Notes on a minibinder against an SRPBCC family protein from Mycolicibacterium

Two adjacent prolines are the most distinctive feature of this target site. They sit in a surface loop with leucines on either side, and they offer a binder flat, greasy surface with little to hydrogen-bond except the loop's own backbone. Beside the loop runs a long helix that mixes leucines and valines with several arginines and a lysine. The target is an SRPBCC family protein from Mycolicibacterium sp. P1-5, and the binder is a minibinder of 86 residues.

Target sequence: MRFNDPVTEIHRTRAVAADPQMIWDVLADFGAVSSWAGFVDHSCLLQHGAAGSLVGTSRRVQLGRSTLVERITDFDPPHTLDYDIEGLPPLVRHLHSRWTLRPIARGLTEVTLTNAVTIGTNPVQRLAERLFGRVTVKRLDLLLACLAKQLEAQHD
Starting binder sequence: GKGYGFELIFYDEDGKKYKIEIYAVPDEDFDIDEEDFEEIKEDIEEFLDKHKLDDEQLKEFEQLFELIEILLPFLINSYEVDVDDQ

The prolines are P89 and P90, and the helix supplies L127, R130, L131, R134, V135 and K138. The starting binder met them with two helices, the first carrying D36 to F47 and the second Q57 to L71. All structures and all effects on binding described here came from a prediction model; none was measured in a laboratory.

The first variant carried E60L/Q63E/L72E, and it ranked worse than the starting design, which remained the incumbent. Binder E60, on the second helix, had packed on the target's L91 and V124 and hydrogen-bonded to N122 and Q125. L60 kept the packing but lost both hydrogen bonds, since leucine's side chain cannot form them. That probably hurt, though three swaps came together. E63 still lay on P89, P90 and L91 and bonded to the backbone of L91, and E72 still touched V135.

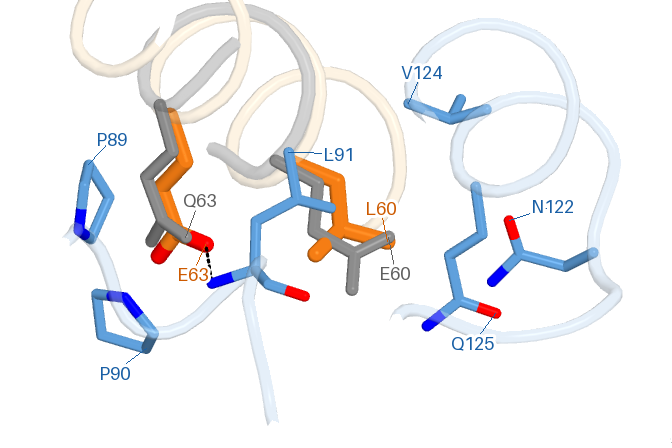
E60L and Q63E near the target's P89, P90, L91, N122, V124 and Q125, with the old side chains in gray, the new ones in orange and the target's residues in blue. Here and below, any dashes link polar atoms that lie close in one sampled model; a bond that most other predictions lack is treated as absent in the text.

The next variant, D43H/L64H/E69Q, scored far below the incumbent in silico and was dropped. D43 had formed a salt bridge with the target's R134, E69 had formed one with R65, and L64 had sat on L127, A128 and L131. The model settled on no reliable pose for the variant, so its new contacts cannot be read. One likely factor is that histidine is more polar than leucine and suits that greasy patch poorly.

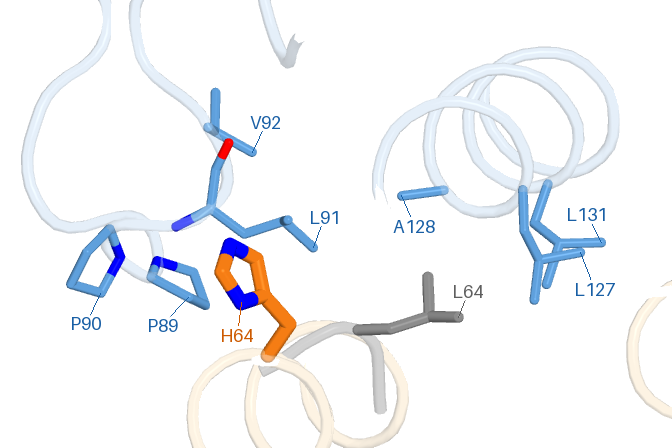
L64H, with the variant laid onto the earlier design's pose, near the target's P89, P90, L91, V92, L127, A128 and L131.

D29Y/D43E/F47V came next and scored level with the incumbent, which stayed in place. Y29, in the loop before the first helix, packed on the target's G38, F39 and L142, where D29 had only brushed L142. E43 made salt bridges with both R130 and R134, but no longer packed on R130 and L131. V47 held on to L127 and lost P123 and V124, as might be expected of a smaller side chain. The gains and losses may simply have cancelled.

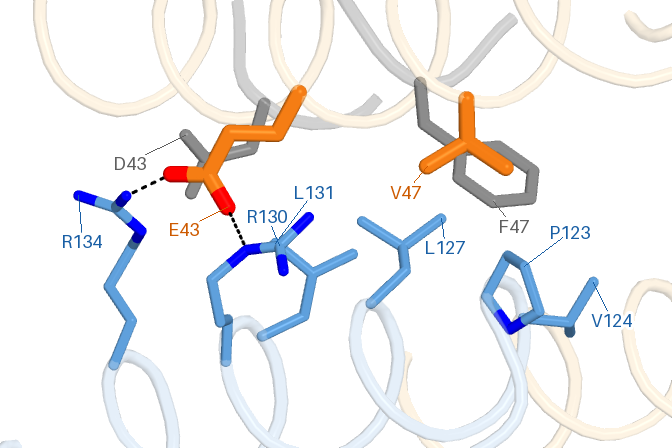
D43E and F47V near the target's P123, V124, L127, R130, L131 and R134.

D29Y/F47M/L64F outperformed the incumbent in silico, and all three swaps were carried forward. Y29 again packed on G38, F39 and L142. M47 kept P123 and V124 but gave up L127. F64 covered the same L127, A128 and L131 that L64 had, and its larger aromatic side chain may have filled that patch better. No variant separated the three, so the credit is shared.

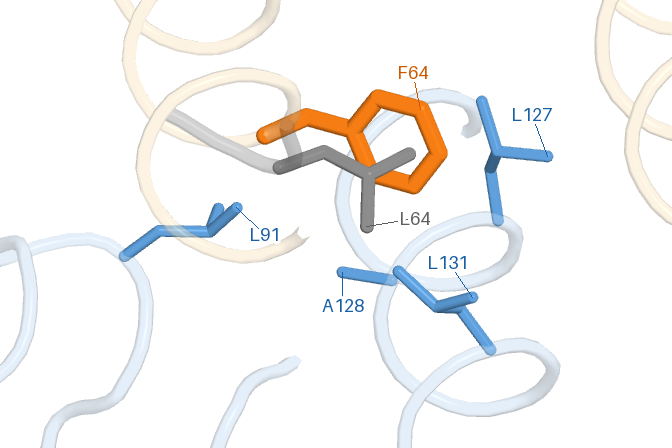
L64F near the target's L91, L127, A128 and L131.

On this new incumbent, D43W/I44M/L67I was far less likely to bind, by the model, and was not kept. D43 now bridged both R130 and R134, I44 packed on L127, and L67 lay against P89, V92 and F132. The variant gave no trustworthy pose. Tryptophan has no negative charge to offer two arginines, which is a plausible part of the trouble, but the other two swaps cannot be cleared.

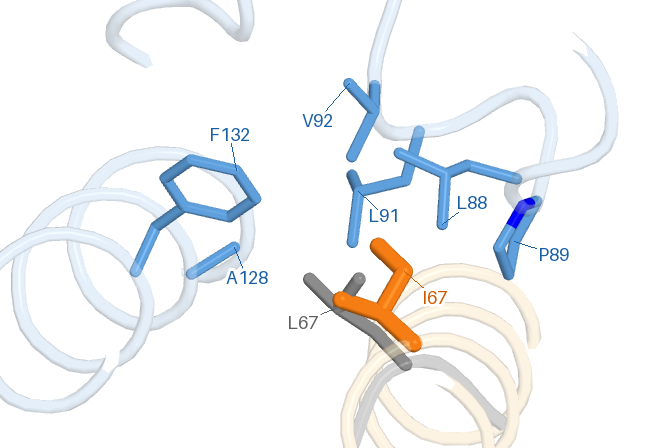
L67I, with the variant laid onto the earlier design's pose, near the target's L88, P89, L91, V92, A128 and F132.

I40L/D43E/F64N followed, and its predicted affinity decreased sharply; the incumbent stood. I40 had packed on the target's L131, and D43E preserved the negative charge facing the arginines. F64N replaced a large aromatic side chain with a small polar one amid L127, A128 and L131, which is the likeliest source of harm. With no dependable pose, that remains a guess.

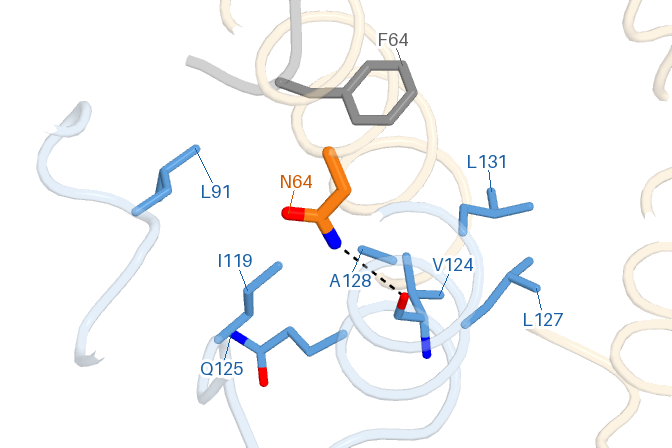
F64N near the target's L91, I119, V124, Q125, L127, A128 and L131.

The variant D31E/Q57Y/I68T also ranked far worse, and nothing was carried over. Y57, on the second helix, did gain packing on P123 and V124, where Q57 had only grazed V124, and E31 gained a hydrogen bond from its backbone to K138. T68, however, lost the hold that I68 had on L131, perhaps because threonine is smaller and more polar. Elsewhere, binder E60 lost its packing on L91 and its hydrogen bond to Q125.

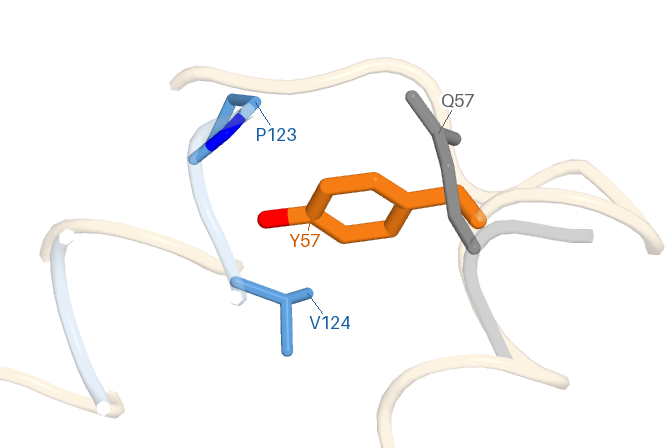
Q57Y, with the old binder laid onto the new pose, near the target's P123 and V124.

D43N/M47R/E60D fared no better: its predicted affinity fell a long way, and the incumbent held. Before the swaps, D43 bridged R130 and R134, M47 packed on P123 and V124, and E60 hydrogen-bonded to N122 and Q125. Afterwards the predicted placement was too uncertain to interpret. Asparagine is neutral and cannot form D43's salt bridges, a reasonable suspect, while E60D at least kept the acid.

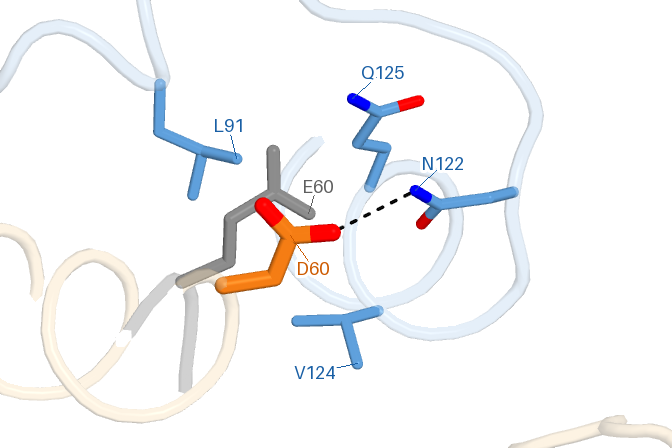
E60D near the target's L91, N122, V124 and Q125.

With I40V/Q63E/L71N, the variant again underperformed in silico by a wide margin and was set aside. V40 touched L131 and R134 only lightly. E63 kept every contact of Q63, including the bond to the backbone of L91. N71 kept V135 and its own backbone's bond to R139 but lost F132, a poor partner for a polar side chain. Most of the interface survived, so the contacts do not fully explain so large a drop.

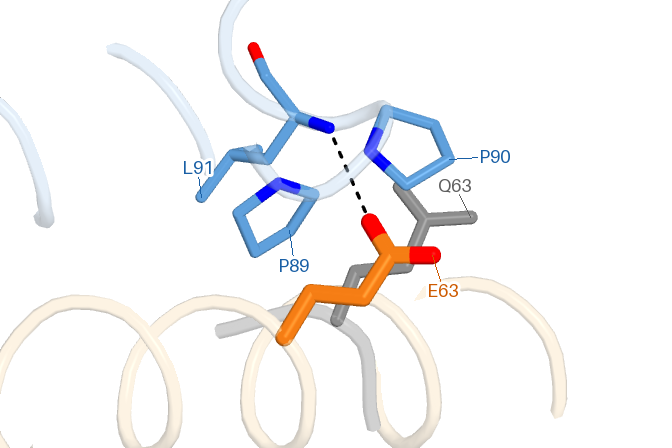
Q63E near the target's P89, P90 and L91.

D43V/M47W/L72I was then predicted to bind far more weakly, leaving the incumbent unchanged. It removed D43's charge opposite R130 and R134, put a bulky aromatic where M47 had met P123 and V124, and reshaped the side chain that L72 laid on V135. No pose was firm enough to read. Valine's lack of charge is the simplest explanation, but it is not an isolated one.

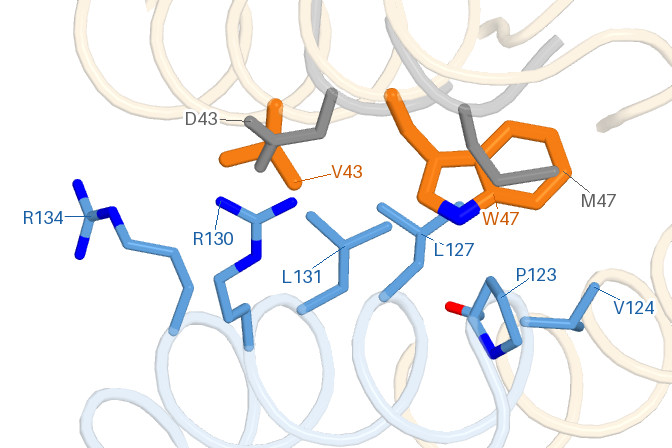
M47W and D43V near the target's P123, V124, L127, R130, L131 and R134.

I44L/E46D/Q63V ranked far worse as well, and the incumbent was retained. L44 shifted from the target's L127 to L131, and D46 lost even the glancing touch that E46 had on R130. V63 still packed on P89 and L91 but lost P90 and the hydrogen bond to the backbone of L91. Valine's side chain cannot make that bond, which probably contributed.

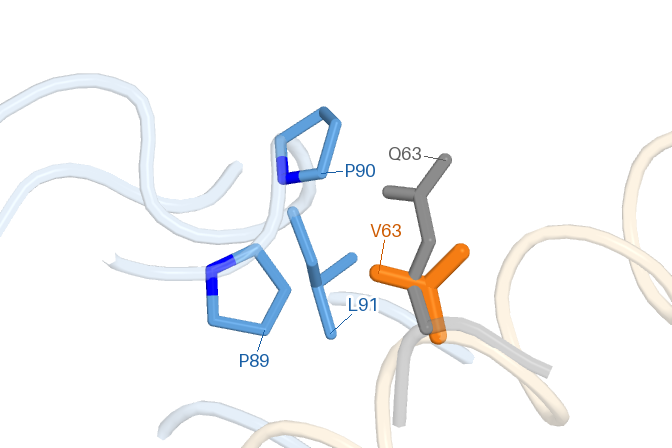
Q63V near the target's P89, P90 and L91.

Y29I/D43N/E69Q scored below the incumbent, a plain loss rather than a large one, and was not adopted. I29 kept F39 and L142 but lost G38. N43 lost both salt bridges and only skimmed L127 and R130, while binder D36 picked up a salt bridge with R134. Position 69 touched nothing steadily before or after. The missing charge at 43 is a likely cause, with Y29I a possible partner.

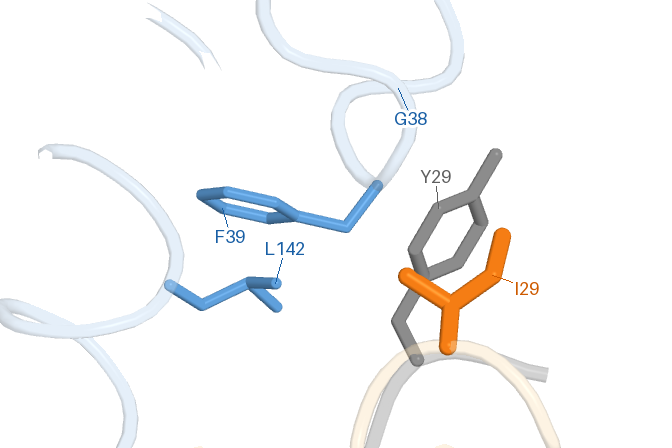
Y29I near the target's G38, F39 and L142.

F30I/D36A/Q63A also ranked worse, and the incumbent stayed. I30 lost the packing that F30 had on V135, K138 and R139. A36 lost the salt bridge with K138, though binder D33 formed one instead. A63 lost the hydrogen bond to L91's backbone and only grazed P89 and L91; alanine is too small and nonpolar to replace glutamine there. Any of the three losses could have mattered.

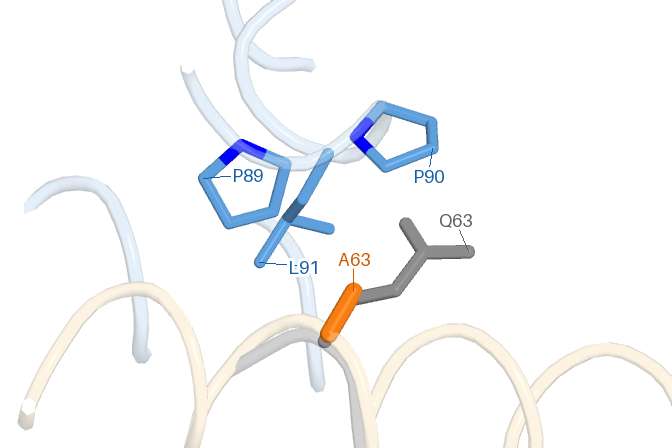
Q63A near the target's P89, P90 and L91.

F30Y/D36E/M47V came out even with the incumbent, so it was not carried forward. Y30 kept V135 and K138 but lost R139. E36 kept the salt bridge with K138 and added packing on R134. V47 traded V124 for L127 while keeping P123. These swaps preserved an aromatic, an acid and a greasy side chain in turn, which may be why little changed.

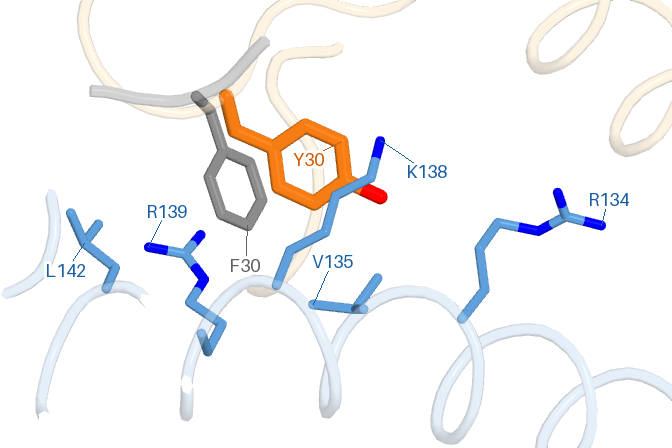
F30Y near the target's R134, V135, K138, R139 and L142.

E60D/F61L/V83D ranked better than the incumbent, and its three swaps were taken up. D60 kept its packing on L91 and V124 and its hydrogen bonds to N122 and Q125, so the shorter acid still served. L61 packed on V124, which F61 had only skimmed. D83 met no target residue, and neither had V83. Binder L67 also gained L88, and L71 gained R139. The contacts do not show which swap helped.

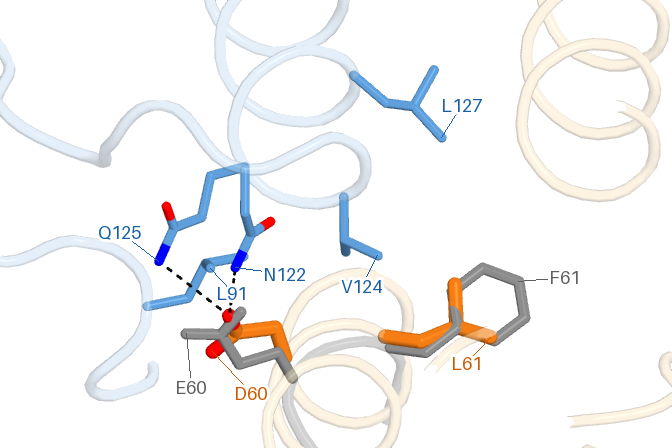
E60D and F61L near the target's L91, N122, V124, Q125 and L127.

That variant was the best of the series, and the model ranked it far above the starting design. Whether it binds in reality is unknown.

Final binder sequence: GKGYGFELIFYDEDGKKYKIEIYAVPDEYFDIDEEDFEEIKEDIEEMLDKHKLDDEQLKDLEQFFELIEILLPFLINSYEVDDDDQ

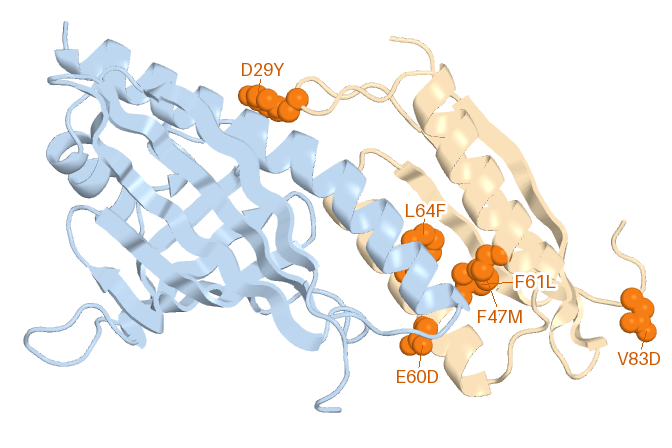
The whole final complex, with the target in pale blue, the binder in pale orange and the side chains that differ from the start shown as orange spheres.

For this target, the predictions favor a greasy center framed by charge. Binder position 64 should be large and nonpolar, leucine or better phenylalanine, against L127, A128 and L131; both variants with a polar side chain there fell far. Position 43 should carry an acid facing R130 and R134. Every variant with a neutral or aromatic side chain there lost, always in company, and glutamate gave mixed results. An acid at 36 suits K138. At 60, an acid that reaches N122 and Q125 looks preferable to leucine. At 63, glutamine fits the proline loop because it packs and also bonds to the backbone of L91; valine and alanine lost that bond, and glutamate kept it yet appeared only in losing variants. Aromatics at 29 and 30 suit the edge formed by F39, R139 and L142. Position 47 tolerated phenylalanine, methionine and valine, while arginine and tryptophan appeared only in steep losses that also removed the acid at 43. Polar swaps at 68 and 71, facing L131 and F132, are best avoided, though neither was tested alone.